The binder covered a surface of helices and loops on an extracellular solute-binding protein from Vibrionaceae. A helical stretch of the target presented lysines beside hydrophobic side chains, while nearby loops offered mostly small or polar residues.

Target sequence: MKLVKSLLTLAVMSTSITVNAQTYEKLHQGGINDTLIKQAQDEGSVIFSVWYLQPKWREFVREFEDKYDIKVRIPEGSMDGTYNKLLAEQKREKGRMDVIALSPTQISLAVRQEAIAKVDQLDNYATSVHRVNNIDLNGYAIGFWGNKTGLAYNSLIIDDKEIPQTFEQLQYFITNNPKRFGYNDPNTGGAGAGFIERMVTINSDPFDPQEKPTEKVLTQWSKAWDWFNGNKENMVISASGADSLNRLNDGEIAIAPAWEDHLLGLQSSGAITKNVKFYVPEFGMPSGGNVVAIAANTQKPAASILFTNWLVSPETQQRMHDKFGSVIMVKDTTGTTATEVPHFNKELATELKKQFINKVVLGG

Starting minibinder, of 82 residues: MDKDKLIDLYVKLMEKFEDKGFERLTKDEMREMLEQFQKMLEDNGQDELFKRFMKEFSDVIDREDPEQFFRDFYNIFIKLLK

Here is the predicted structure of the unmutated complex.
């Protein structure tokens, strides 16, 4: 009598726990179908934790809300704050987070802490980006927001066959075309920071762009400041990234660093002509981007899968590009011959900005 | 305050707004940037430097273009360091 009761109790508890775990995994494996959509609608809402432009995101997600009759809540918060909250609550049985935008550098620890779920069987996974900022996401996140730094050029002034690809070709262009290469100060925003980071890594002894700023590392940067000061008479320092692109458009300069999303946004509005082209040179420029993941303990598994799959779809990526100017994060748009270069960490980027003021702006 | 310390404080202040992209700042965020710059200078005994900054910056304070606002902000700051 007691043994039969105990077995039934264990079976009920085991079945309940197994159903919850298999529910995410089963939904994940099953693809987008009417069963998943109905469950997502029964869940009623999903939280999208995105670090930036939350008012614009609330407008943008209305398309998803209208299509599926599911509310998308977008809390205020920073990327680091959102990441810390995710890790702090990952052991909760009932998580308070669903879909999260993260830095690719945050994925490794989130995976080790079991804080995020697999997303590699979403319908749109095959067409999406699986490596961001030279980091493999290993099926736990998908690139959804792109921001490439590269070079823009005026195709009416310089032939596509003559654009510099190596550092030596860039140096040759600068030397032989006075005032035809321009870049903006890293302290005025835009793509100038990424360009200067790359010139530092090319002209310095090797260092890890993720290490702390040490005197040994920072002393080597003097070679880069010597390079900038030695080429000052041949280069134009623009007031901003947009000023660089305007000077390109007007034909004053022929080549400048640019953010791809910024150029595309200005071309979309008609402010910059389509004759201004973008590329990532073979010597490489820092690229960036952000990734989307699903909390492992989400209480909204169907809505999280549905929203994430919608977000990374080629169609939604195109609308994000049109609305935000973001780089479309679809596999065929990545281009692959250039050296992949990570951005500096925060501390090194701060030091770069300070030293550029002291050594180039004030000291040159 | 020495020039290196002032540059350090300025760069760290501007980095708070750079994460959003300065061309994407709202009018409220541009006002907040100026208010935080004033507070930074006042907290470091640089009230006179802020007055000199505002003497130059007041002509452009109502700019609608956030990129141009940020550009003028930086260029005036650099001018005062020379």
């Amino acid at each position: 009598m007691k043994l039969v009761k105990s077995l039934l109790t264990l079976a009920v508890m085991s079945t309940s726990i197994t159903v919850n775990a298999q529910t995410y995994e089963k939904l994940h494996q099953g693809g987008i179908n009417d069963t998943l959509i109905k469950q997502a609608q029964d869940e009623g809402s999903v939280i999208f934790s995105v670090w930036y432009l939350q008012p614009k995101w609330r407008e943008f997600v209305r398309e998803f809300e209208d299509k599926y009759d599911i509310k998308v809540r977008i809390p205020e918060g920073s990327m680091d704050g959102t990441y810390n909250k995710l890790l702090a609550e990952q052991k909760r049985e009932k998580g308070r987070m669903d879909v999260i935008a993260l830095s690719p550098t945050q994925i490794s620890l989130a995976v080790r802490q079991e804080a995020i779920a697999k997303v590699d069987q979403l319908d749109n996974y095959a067409t999406s980006v699986h490596r961001v900022n030279n980091i493999d996401l290993n099926g736990y996140a998908i690139g959804f927001w792109g921001n490439k730094t590269g070079l823009a050029y005026n195709s009416l002034i310089i032939d596509d066959k003559e654009i510099p690809q190596t550092f030596e070709q860039l140096q040759y262009f600068i030397t032989n075309n006075p005032k035809r290469f321009g870049y903006n100060d890293p302290n005025t925003g835009g793509a100038g920071a990424g360009f200067i980071e790359r010139m530092v890594t090319i002209n310095s002894d090797p260092f890890d762009p993720q290490e702390k700023p040490t005197e040994k590392v920072l002393t080597q940067w003097s070679k880069a400041w010597d390079w900038f000061n030695g080429n000052k008479e041949n280069m134009v320092i623009s007031a901003s990234g947009a000023d660089s692109l305007n000077r390109l458009n007007d034909g004053e300069i022929a080549i400048a660093p640019a953010w791809e999303d910024h150029l595309l946004g200005l071309q979309s509005s008609g402010a910059i002509t389509k004759n201004v082209k973008f590329y990532v040179p073979e010597f490489g420029m820092p690229s960036g981007g952000n990734v989307v993941a699903i909390a492992a303990n989400t209480q909204k598994p169907a809505a999280s899968i549905l929203f994430t799959n919608w977000l990374v779809s080629p169609e939604t990526q195109q609308r994000m590009h049109d609305k935000f100017g973001s780089v479309i994060m679809v596999k065929d748009t990545t281009g692959t011959t250039a050296t992949e270069v990570p951005h500096f960490n925060k501390e090194l980027a701060t030091e770069l900005k300070k030293q550029f003021i002291n050594k180039v702006v004030l000291g040159g | 305050m020495d020039k290196d310390k002032l540059i350090d404080l300025y760069v760290k202040l501007m980095e708070k707004f750079e994460d959003k992209g300065f061309e994407r700042l709202t009018k409220d965020e541009m006002r907040e940037m100026l208010e935080q710059f004033q507070k930074m200078l006042e907290d470091n005994g640089q009230d006179e430097l802020f007055k000199r900054f505002m003497k130059e910056f007041s002509d452009v304070i109502d700019r609608e273009d956030p990129e141009q606002f940020f550009r003028d902000f930086y260029n005036i700051f650099i001018k005062l360091l020379k």

All structures and binding outcomes described here came from computation, not experiment.

## Mutant 1

With F70L and Y74P applied to binder helix 4, predicted binding was roughly maintained. Both aromatic rings had rested against target N187 and T188, and Y74 had hydrogen-bonded to target D185; their replacements only grazed the surface. New contacts elsewhere, including binder Y10 against target I357, may have compensated. The starting design remained the parent sequence.

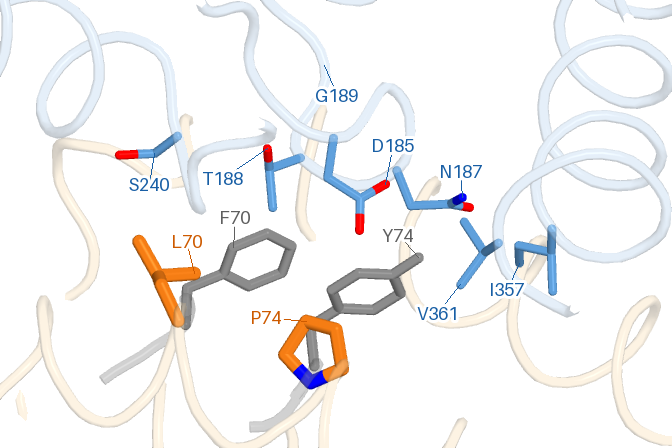
F70L and Y74P near target D185, N187 and T188, with old side chains gray, new ones orange and target residues blue. Here and below, any dashes link polar atoms that lie close in one sampled model; a bond that most other predictions lack is treated as absent in the text.

## Mutant 2

As for D19E and F70V, predicted binding improved. In helix 1, position 19 traded a salt bridge with target K346 for proximity to the like-charged target D80, while the smaller V70 lost the ring's packing. Binder I7 gained contact with target N358, but the contacts did not readily explain the improvement. Both swaps entered the parent sequence.

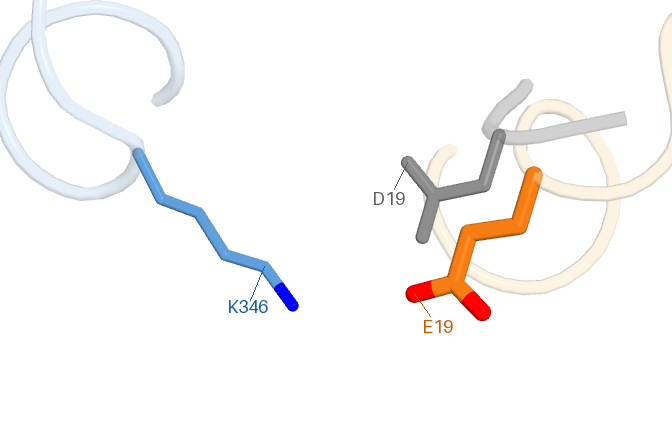
D19E beside target K346.

## Mutant 3

Once the binder acquired D8E and V11E, the complex was predicted to be far less stable. The longer E8 lost the salt bridge to target K354, E11 kept contact with that lysine but not with target K353, and binder E15 lost its hydrogen bond to target T350. Fit along helix 1 apparently mattered more than extra negative charge near the lysines.

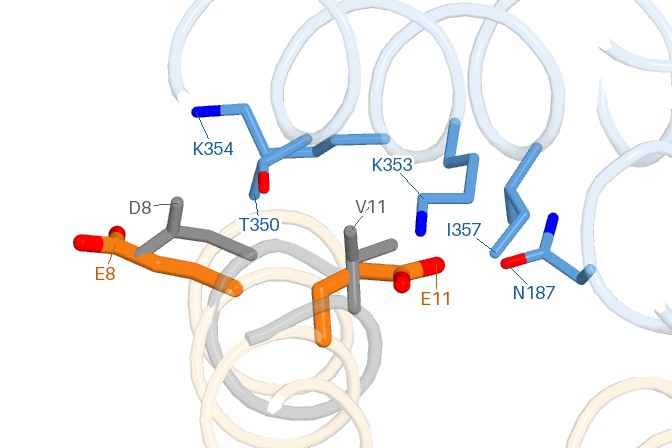
D8E and V11E near target T350, K353 and K354.

## Mutant 4

With D8W, F22N and R24I applied, modelled binding was greatly reduced. Tryptophan lay against target T350 and K354 but could not form a salt bridge. In the binder loop, N22 gave up the ring's contacts with target T188 and G189, and I24 lost the hydrogen bond to target Y52. The binder shifted, and no single swap could be blamed.

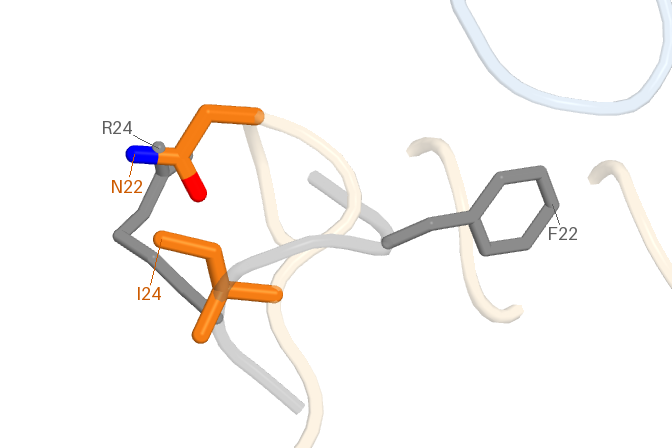
F22N and R24I, with the old binder superimposed on the new pose.

## Mutant 5

In the case of V11H, E19Y and I78A, predicted binding suffered severely. The binder could not be placed reliably, leaving its new contacts unknown. Previously, V11 had nestled against target K353 and K354, and I78 in helix 4 against target I357 and V361. A larger, polar histidine and a short alanine may have disrupted this nonpolar packing.

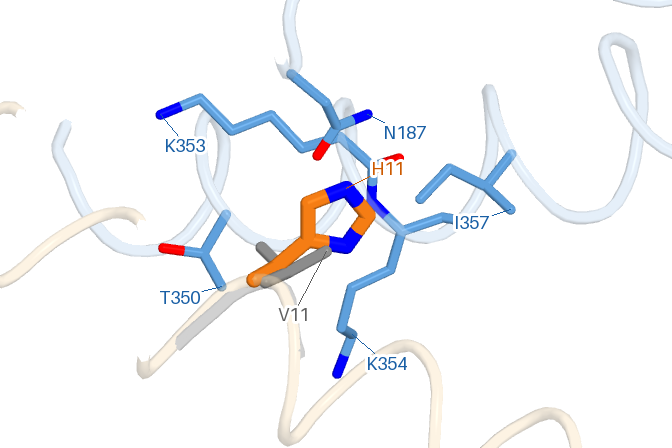
V11H, overlaid on the earlier pose, near target K353, K354 and I357.

## Mutant 6

Given V11Y and E67L, the complex was expected to be less stable. The binder moved, with Y11 hydrogen-bonding to target D185 and L67, in helix 4, meeting target A242 and N246. Binder I7 and D8 both lost their packing against target K354, suggesting that the new contacts did not repay the displacement of helix 1.

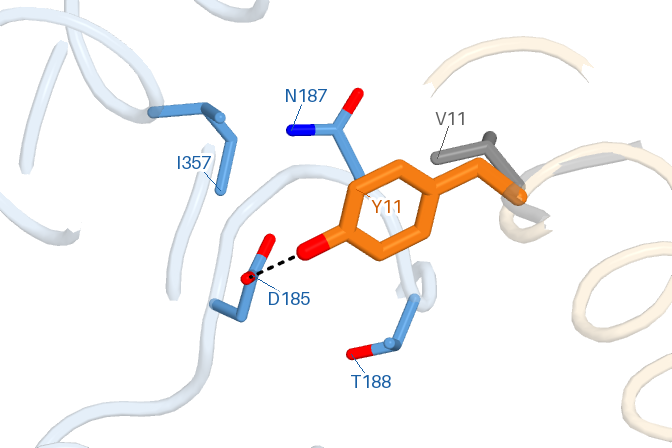
V11Y near target D185, N187, T188 and I357, with the old binder superimposed on the new pose.

## Mutant 7

With R24N, K51E and E64L in place, computed binding was about the same. The shorter N24 lost the hydrogen bond to target Y52, which therefore seemed dispensable. Binder positions 51, in helix 3, and 64, in a loop, made no lasting target contact before or after.

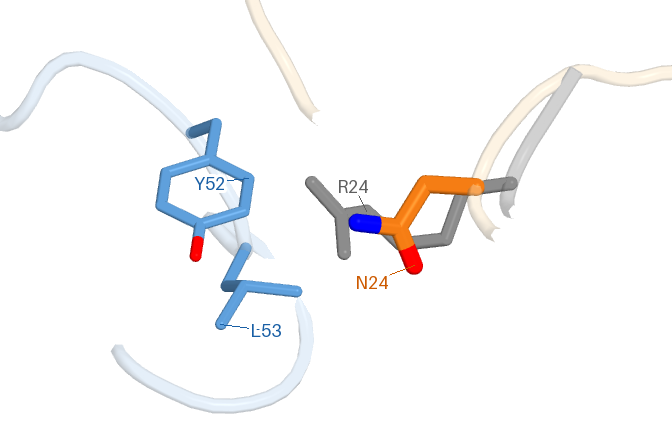
R24N beside target Y52 and L53.

## Mutant 8

As for D8M, E15F and F22P, predicted binding suffered greatly. M8 and F15 still lay against the target helix but, being uncharged, forfeited the salt bridges to its K354 and K353, respectively. In the binder loop, P22 touched target G189 but no longer T188. Lost charge pairing, the altered loop, or both could have been responsible.

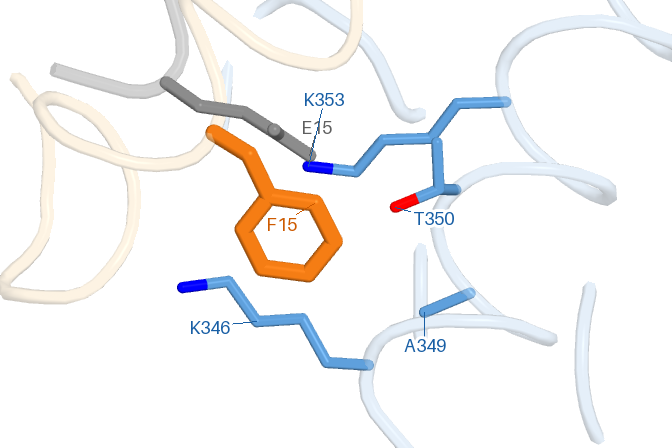
E15F near target K346, A349, T350 and K353.

## Mutant 9

Once the binder acquired E23R, R71S and N75K, the modelled complex was more stable. Whereas E23 had only brushed target Y52, R23 reached from the loop to target W259 and H262, aromatic partners that suit arginine's flat, charged tip. In helix 4, the small S71 retained contact with target A239 and added a hydrogen bond to its backbone, while K75 just reached the same residue. All three swaps joined the parent sequence, their separate contributions unresolved.

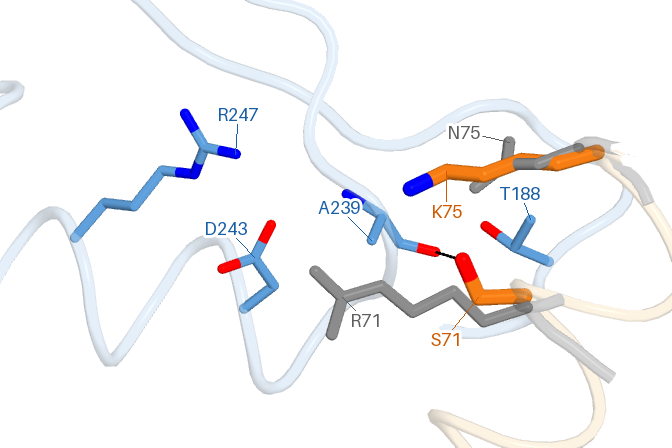
R71S and N75K near target T188, A239, D243 and R247.

## Mutant 10

With R23G and S71A applied, predicted binding was essentially maintained. Glycine lost the contacts with target W259 and H262, and alanine stayed against target A239 without the hydrogen bond. The preceding gain may thus have owed more to removing the bulky R71 or introducing K75. Neither new swap was kept.

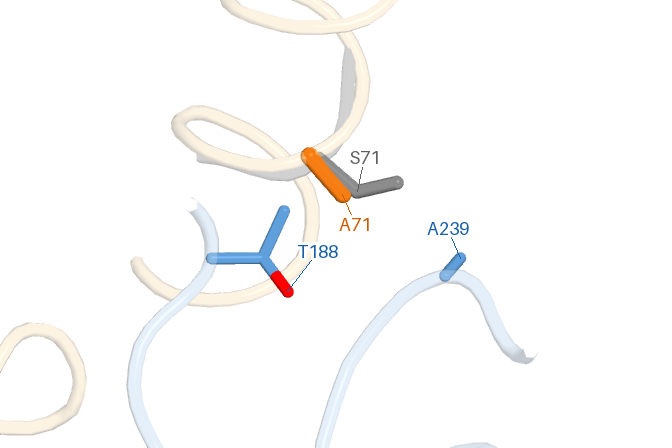
S71A beside target T188 and A239.

## Mutant 11

In the case of E15N, K16E and E67D, computed binding was largely unaffected. N15 hydrogen-bonded to target T350 and K353, perhaps offsetting the lost salt bridge. Its helix 1 neighbour at position 16 stayed out of the interface, and D67 preserved the contact with target S240.

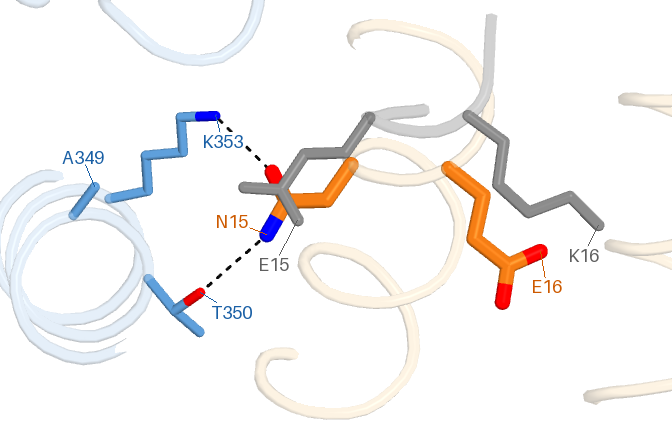
E15N and K16E near target A349, T350 and K353.

## Mutant 12

Given I7Y and Y74M, the complex was expected to be far less stable, and no dependable placement emerged. I7 had sat against target K354 and I357, while Y74 had spanned target D185, N187, T188 and I357. Because mutant 1 had tolerated proline at position 74, crowding by Y7 was a plausible cause, although neither swap was tested alone.

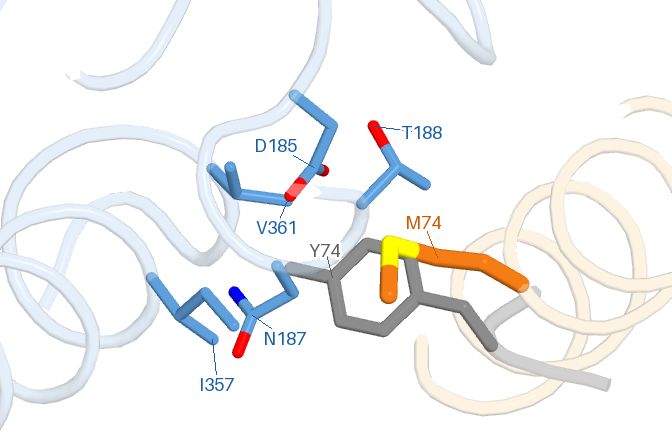
Y74M near target D185, N187, T188 and I357.

## Mutant 13

With E15F and R23E in place, modelled binding held roughly steady. F15 exchanged polar bonds for packing along target K346, A349, T350 and K353, and E23 lost contact with target W259 and H262. A new salt bridge between binder E19 and target K346 possibly compensated. This tolerance of E15F pointed toward D8M or F22P as the liability in mutant 8.

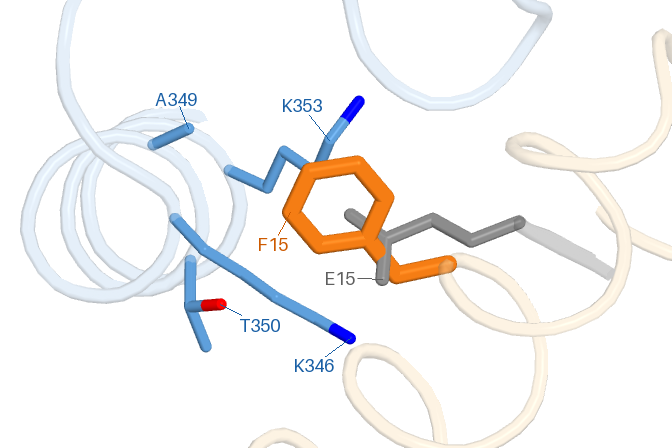
E15F alongside target K346, A349, T350 and K353.

## Mutant 14

As for E15N, R24N and R31K, predicted binding hardly changed. N15 again replaced the salt bridge with hydrogen bonding, N24 let go of target Y52, and position 31 in helix 2 remained outside the interface. The parent sequence was retained.

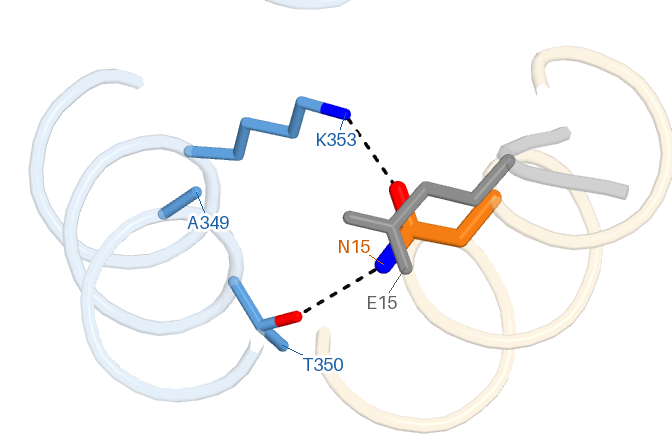
E15N beside target A349, T350 and K353.

## The resulting design

Mutant 9 was the best design overall, carrying D19E, E23R, F70V, R71S and N75K. Its interface was confidently modelled, and its predicted binding was far better than that of the starting design.

Final sequence: MDKDKLIDLYVKLMEKFEEKGFRRLTKDEMREMLEQFQKMLEDNGQDELFKRFMKEFSDVIDREDPEQFVSDFYKIFIKLLK

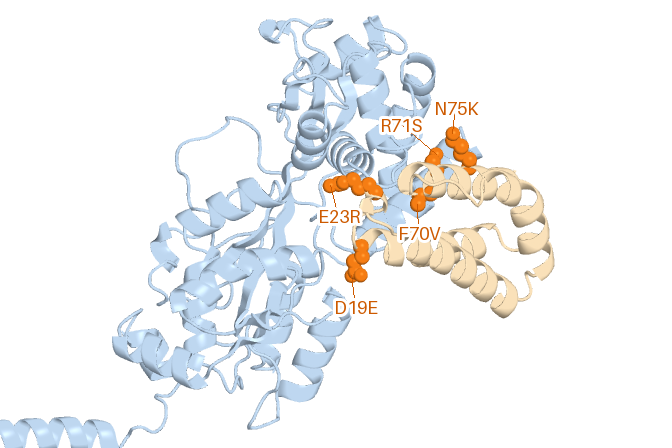
The final complex, with the target pale blue, the binder pale orange and side chains that differ from the start as orange spheres.

The predictions favored a helix 1 fitted closely to target K353, K354 and I357, with branched hydrophobic side chains at binder positions 7 and 11 and aspartate at 8. They also favored keeping binder F22 against target T188 and G189, and binder I78 against target I357 and V361, although all these preferences were inferred from combined swaps. Smaller residues at binder positions 70 and 71, and lysine at 75, accompanied the gains. Binder Y74 made broad contacts but was replaceable in one setting, and positions 15, 23 and 24 tolerated varied chemistry. The changes to avoid, on these predictions, were bulky or charged residues at position 11, loss of the salt bridge at 8 or the ring at 22, and possibly enlargement at 7 or truncation at 78.